A binder for this site on a DUF6150 family protein from Flavobacteriales faced two kinds of chemistry at once. The surface presented aromatic rings and small hydrophobic side chains, which generally favor being covered. Among them lay lysines, acidic residues and amides, which are costly to take out of water unless they find a polar partner. The problem was how to cover the first group while satisfying the second.

The target had this sequence: MAKVFVVQKERDAKVKIFNCQKERDADLHFFKVEKDRDAKGDALWYFVEKERDATVNVFWVDKERDADVKVFKVDKERNAKWNKSNSWTARLG

The starting design was a 91-residue minibinder: DNLSPREKRIQRLRQRMINELIDILIHSSHMGSKAKVIFEVLESGYTKKKEKELKKLIAEYAKGKEKLSEKEWKKMEKKVLKRAKELAKEN

The two are predicted to dock like this:
């Protein structure tokens, strides 16, 4: 699970993420939940409005080579998963 | 937290727009550049007019990206960023 705050500057981010166009290219398939309390389980993300509420600060990058983690948004909770665990799994849930 | 009340309000609006961006732009490329548009527009403040125009800019990005080459995308990005900078000055 993660409570994600999107930052404006790369230096303020703990993790740089790249939005994949294809499901198979991503390290993480995340499901976006609409309520804080629903972010319970692996690969479930809630985007917070306040930095103090976040478990992780992220910066969106345009290029795969610049990212720490490649992500793909899925539309069903049951499809949310890590395709390959790595050192970032603890930070991104 | 070392942000003023005005800065906190702008931050909340940015995050709300990022959430809308994510919902609209599922599986699109160049998410960083698209998020940058939101940051550019809201850097100086918020109005209802800015929100409406920002939603139009985001929708324009979403509509175009699926069929554009990298070269065409860069042209569209330049136009959208120019418009975003103009909107930022309207505060």
């Amino acid at each position: 699970m993660a409570k994600v705050f999107v930052v404006q500057k790369e230096r303020d981010a703990k993790v740089k993420i790249f939005n994949c166009q294809k499901e198979r290219d991503a390290d993480l398939h995340f499901f976006k939940v609409e309520k804080d309390r629903d972010a319970k389980g692996d690969a479930l993300w809630y985007f917070v409005e306040k930095e103090r509420d976040a478990t992780v600060n992220v910066f969106w990058v345009d290029k795969e080579r610049d990212a720490d983690v490649k992500v793909f948004k899925v539309d069903k909770e049951r499809n949310a998963k890590w395709n390959k665990s790595n050192s970032w799994t603890a930070r991104l849930g | 937290d070392n942000l003023s009340p005005r800065e906190k309000r702008i931050q909340r609006l940015r995050q709300r727009m990022i959430n809308e961006l994510i919902d609209i732009l599922i599986h699109s490329s160049h998410m960083g550049s698209k998020a940058k548009v939101i940051f550019e527009v809201l850097e100086s403040g918020y109005t209802k007019k800015k929100e409406k125009e920002l939603k139009k800019l985001i929708a324009e990005y979403a509509k175009g990206k699926e069929k554009l080459s990298e070269k065409e995308w860069k042209k569209m990005e330049k136009k959208v960023l120019k418009r975003a900078k103009e909107l930022a000055k309207e505060n």

All the structures and binding outcomes that follow were computed, and none was measured.

In the starting model, the binder's first helix ran past target F5, V6, E49, F47 and K32. A loop then passed target F72 and K73, and the second helix met target W60, D62, V7 and Q8. In each round, a script made one or more mutations in the best design so far, which we will call the baseline.

## Round 1: Q15N

Q15N, in the first helix, gave a better predicted binder. Like the glutamine before it, the asparagine lay against target F5 and E49 and hydrogen-bonded to the backbone of target V6. The differences appeared nearby, where binder R16 now rested on target E49 and binder N19 gained a hydrogen bond to the backbone of target V48. An amide shorter by one carbon may have let the helix settle closer. Q15N entered the baseline.

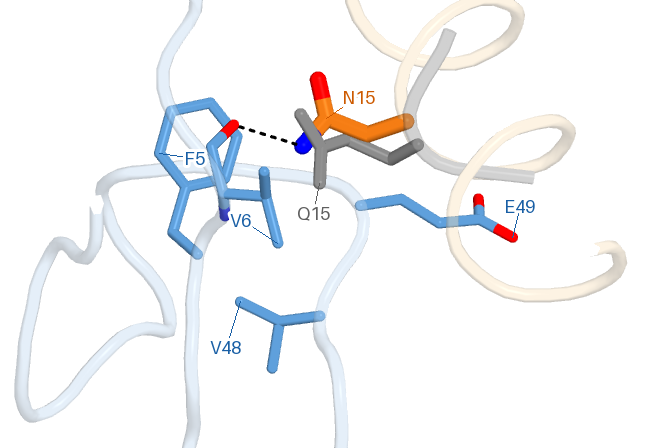
Q15N is shown with target F5, V6, V48 and E49, with the old side chain in gray, the new one in orange and the target residues in blue. Each close-up shows one of several predicted models, with close polar atoms joined by dashes; the text goes by what most predictions agree on, which may be fewer bonds.

## Round 2: R14L and H30K

Pairing R14L in the first helix with H30K in the loop produced a poorer predicted binder. Leucine still touched target Q8 but could not supply the arginine's hydrogen bond, while lysine lay against target D62 as histidine had. Binder N19 also traded its contacts with target F47 for a hydrogen bond to target K32. The lost bond to Q8 was a plausible cost, but neither mutation was tested alone. Both were dropped.

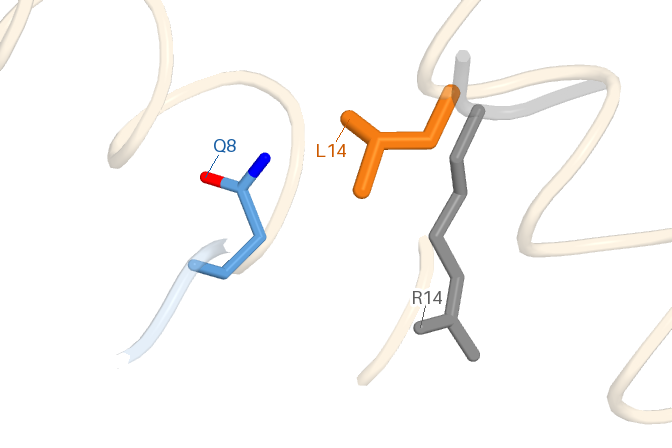
R14L is shown beside target Q8.

## Round 3: N15Q and N19S

With N15Q and N19S, both in the first helix, the design became a far poorer predicted binder, and the baseline stood. The restored glutamine only grazed target V48 and E49, without the hydrogen bond to target V6. Serine bonded to target K32, whereas binder N19 had bonded to the backbone of target F47 and V48. Since glutamine had reached V6 in the starting design, the two changes together may have unseated this stretch of helix.

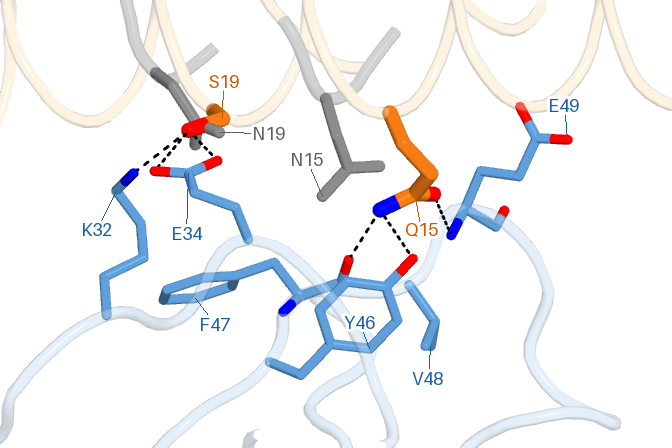
N15Q and N19S are shown with target K32, F47, V48 and E49, with the old binder laid onto the new pose.

## Round 4: I26P

The loop mutation I26P made a better predicted binder. Isoleucine had leaned on target N19, W60 and K73. Proline sat against target F72 instead and kept the backbone hydrogen bond to target N19. Binder L25 took over the packing on target N19 and W60, and the backbone of binder D23 gained a hydrogen bond to target K73, although binder N15 left target F5. Proline restricts backbone rotation, so it may have favored a loop shape suited to this aromatic patch. It was carried forward.

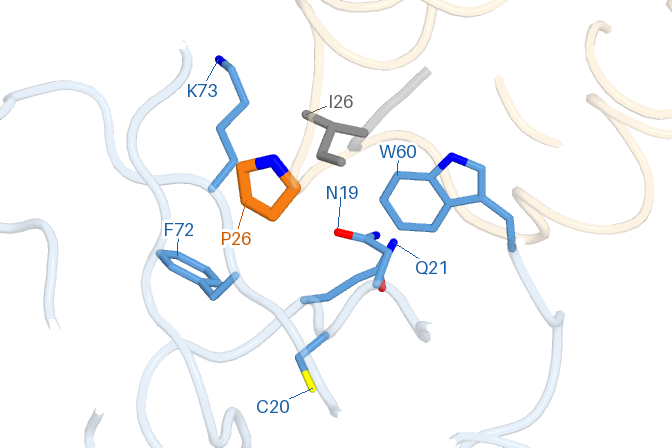
I26P is shown among target N19, W60, F72 and K73.

## Round 5: D1N

D1N, at the binder's amino terminus, left the design about as good a predicted binder as before. Neither residue held a steady contact with the target in this comparison, which was consistent with the charge mattering little. The baseline kept D1.

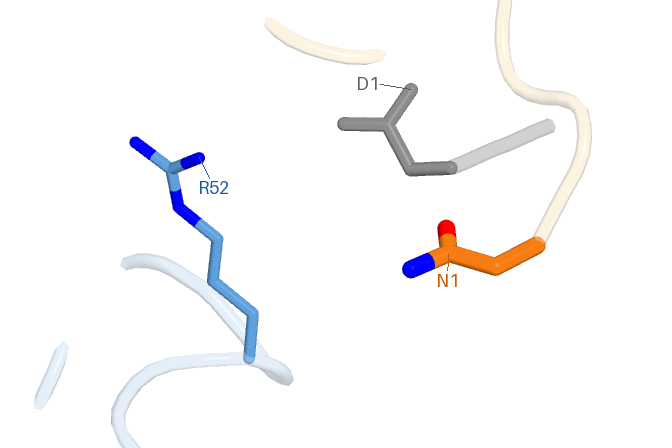
D1N is shown with target R52.

## Round 6: N19W

N19W, in the first helix, yielded a far poorer predicted binder and was discarded. In this baseline the asparagine only brushed target K32 and F47, whereas tryptophan spread over target F47, V48 and E49. Further along, however, the backbones of binder D23 and H27 lost their hydrogen bonds to target K73 and Q21. Making room for the large ring may have disturbed the neighboring interface.

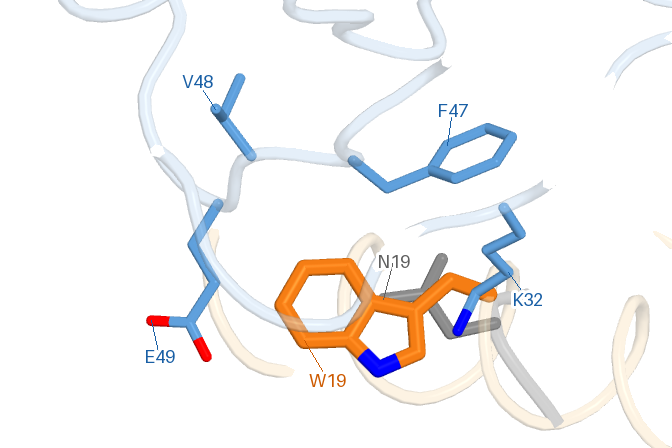
N19W is shown with target K32, F47, V48 and E49.

## Round 7: I18Y and D23W

Together, I18Y and D23W in the first helix made a much poorer predicted binder. Binder I18 had covered target V6, and binder D23 had formed a salt bridge with target K32. The mutant could not be placed on the target with confidence, so there were no reliable new contacts to interpret. Added bulk and the lost charge were both possible causes, and neither mutation was kept.

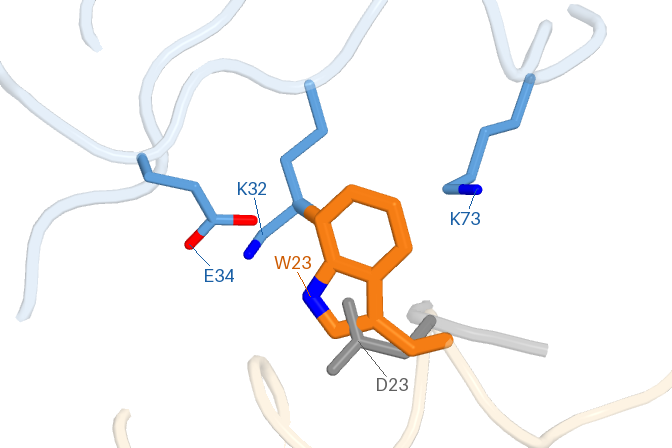
D23W is shown with target K32, E34 and K73.

## Round 8: D23E

A poorer predicted binder came from D23E. Glutamate preserved the salt bridge to target K32, added packing against it, and remained near the like charge of target E34. What disappeared was the backbone hydrogen bond to target K73. The charge had not changed, which suggested that the shorter acid fitted this end of the helix better. D23 stayed.

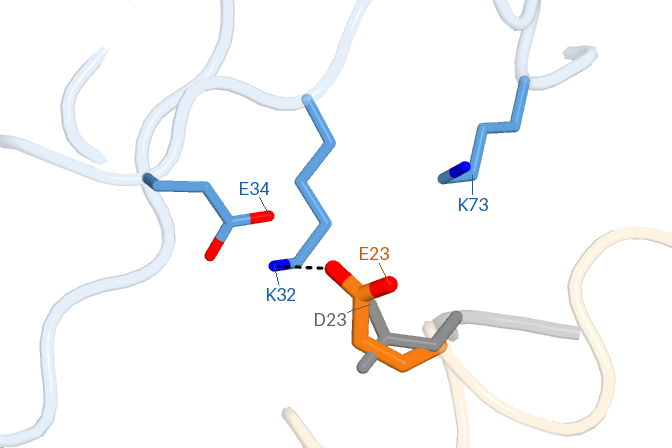
D23E is shown beside target K32, E34 and K73.

## Round 9: P26Y

P26Y turned the baseline into a far poorer predicted binder and was set aside. Tyrosine rested on target K73, giving up both the contact with target F72 and the backbone hydrogen bond to target N19. Binder L25 came off target N19 and W60, and binder D23 lost its bond to K73. The loop arrangement that had arrived with proline appeared to have come undone.

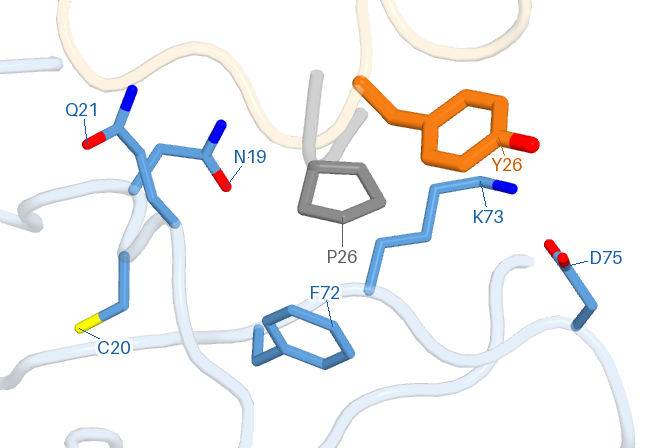
P26Y is shown with target N19, Q21, F72 and K73.

## Round 10: N15D and S28E

The combination of N15D in the first helix and S28E in the loop was a poorer predicted binder. Binder N15 had by now been hydrogen-bonding to the backbone of target E49. Aspartate lost that bond and put a negative charge beside E49, whose salt bridge with binder R16 also vanished. Glutamate at position 28 kept the backbone bond to target N19 and added one to target Q21. Repulsion at E49 seemed the likelier explanation, though the pair could not establish it. The baseline was unchanged.

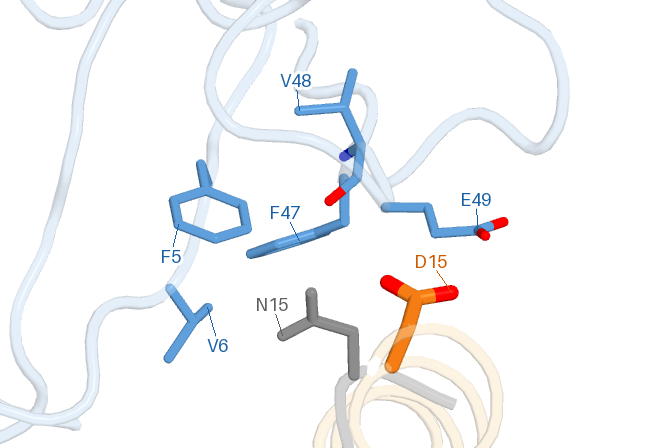
N15D is shown with target F5, V6, F47, V48 and E49.

## Round 11: R12F

R12F, in the first helix, resulted in a poorer predicted binder and was not retained. Both side chains lay against target E49, so the local contacts explained little. An aromatic ring may have suited that acidic neighbor less than a positive charge did, and the more distant backbone bonds to target K73 and Q21 were also lost.

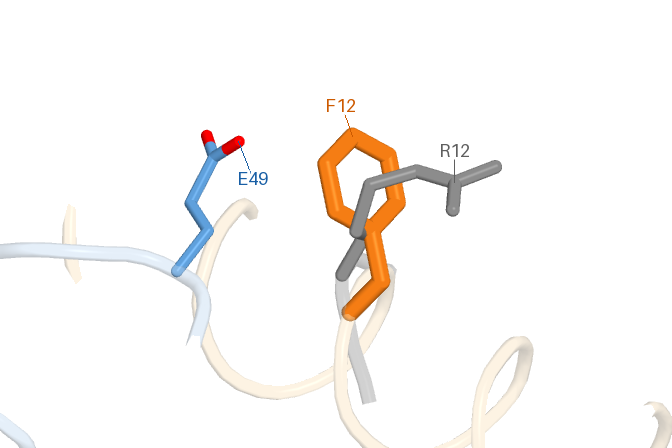
R12F is shown beside target E49.

## Round 12: M31Y

With M31Y, at the start of the second helix, the design was a poorer predicted binder. Tyrosine kept methionine's contact with target W60 and reached target N19, but the backbone hydrogen bond to target D62 was gone. Binder L25 lost its hold on those same two packing partners, N19 and W60, so the rigid ring may have competed with it for space. Methionine remained.

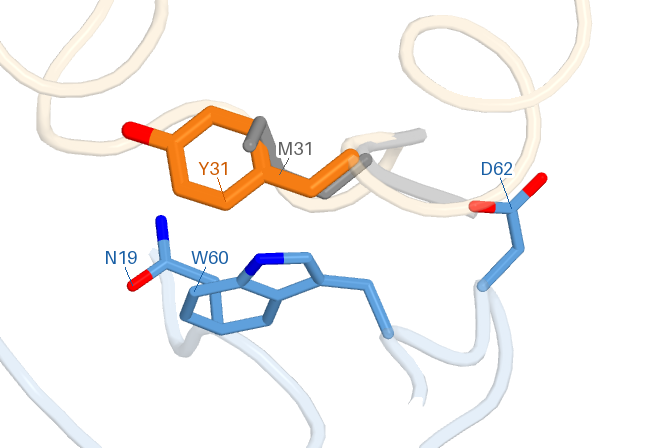
M31Y is shown with target N19, W60 and D62.

## Round 13: G32Q

G32Q, in the second helix, gave a poorer predicted binder. The backbone bond to target D62 survived, and the new side chain touched target F59, W60 and V61. Meanwhile binder L25 left target N19 and W60, and binder D23 lost its bond to target K73. Glycine, which stayed in the baseline, may have helped by leaving room for the loop to seat.

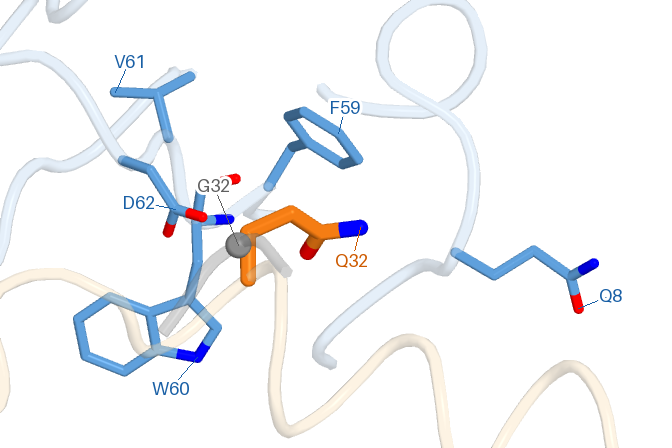
G32Q is shown with target F59, W60, V61 and D62.

## Round 14: P26L

The P26L variant was a far poorer predicted binder. Leucine behaved much like the original isoleucine, contacting target N19, W60 and K73 rather than F72, and binder D23 lost both its salt bridge to target K32 and its bond to K73. Unlike tyrosine, leucine kept the backbone bond to target N19, so that bond could not account for proline's advantage. An effect on loop shape fitted all the residues tried here, and proline stayed.

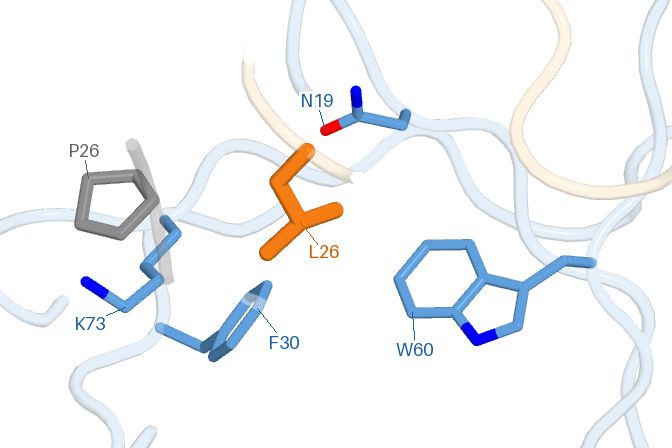
P26L is shown with target N19, F30, W60 and K73, with the old binder superimposed on the new pose.

## Round 15: Q11R and S29Q

Q11R in the first helix and S29Q in the loop together made a better predicted binder. Position 11 moved from target F5 to target E49 and K50, forming a salt bridge with E49 despite the like charge of K50. At position 29, where serine had hardly reached target Q21, glutamine lay against it and made a hydrogen bond. There were losses too, including the salt bridge from binder R16 to E49. Either new polar contact could have supplied the gain, and both mutations joined the baseline.

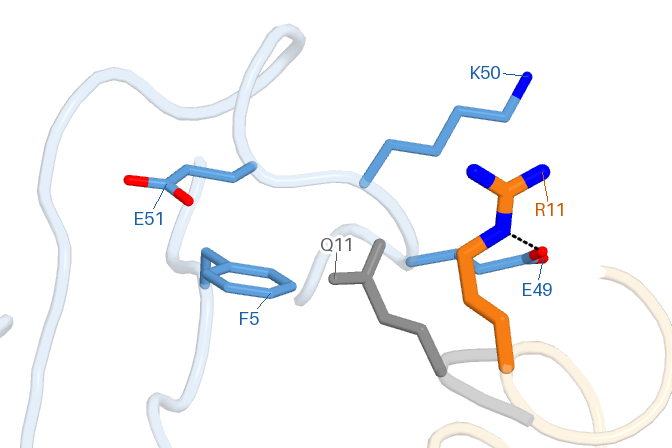
Q11R is shown with target F5, E49, K50 and E51.

## Round 16: N19S and I22L

N19S with I22L, both in the first helix, led to a poorer predicted binder. Serine retained the asparagine's hydrogen bond to target K32. Leucine kept isoleucine's contact with target F47 but exchanged K32 for target F30 and W60. Back along the helix, binder R11 lost its salt bridge to target E49, hinting at a shift that could not be assigned to either mutation alone. Neither was adopted.

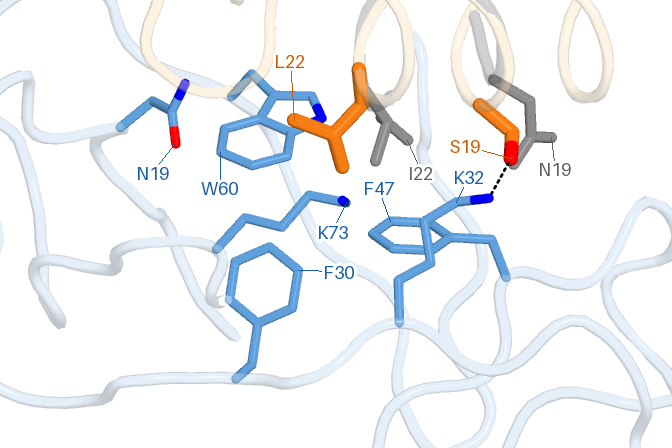
I22L and N19S are shown with target F30, K32, F47 and W60.

## What the predictions favored

The best design came from round 15 and carried Q11R, Q15N, I26P and S29Q. It was a far better predicted binder than the starting design, and its interface was modelled with confidence.

Its sequence was: DNLSPREKRIRRLRNRMINELIDILPHSQHMGSKAKVIFEVLESGYTKKKEKELKKLIAEYAKGKEKLSEKEWKKMEKKVLKRAKELAKEN

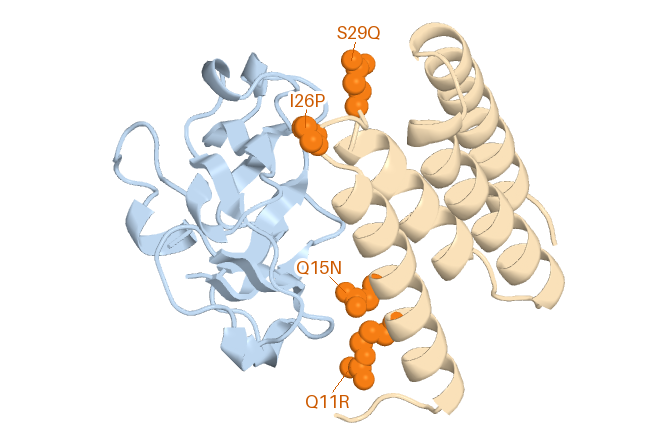
The whole final complex is shown with the target in pale blue, the binder in pale orange and the side chains that differ from the start as orange spheres.

Along the first helix, the predictions favored a short, neutral amide at binder position 15 beside target E49, and a short acid at 23 to pair with target K32. Arginines at 11 and 12 appeared to suit E49, although R11 was only tested together with Q29, the amide that reached target Q21. Isoleucines at 18 and 22 covered target V6 and F47, with a small polar asparagine at 19.

In the loop, the clearest preference was for proline at binder position 26 against target F72, with L25 beside it covering target W60 and the loop backbone bonding to target N19 and Q21. The second helix did best with flexible methionine at 31 on target W60 and glycine at 32, which joined S33 in bonding to target D62.

The predictions argued against replacing that proline, lengthening the acid at 23 and, less certainly, placing a negative charge beside target E49. They also disfavored extra bulk at binder positions 19, 31 and 32, where larger side chains gained contacts of their own while contacts in and around the loop were lost.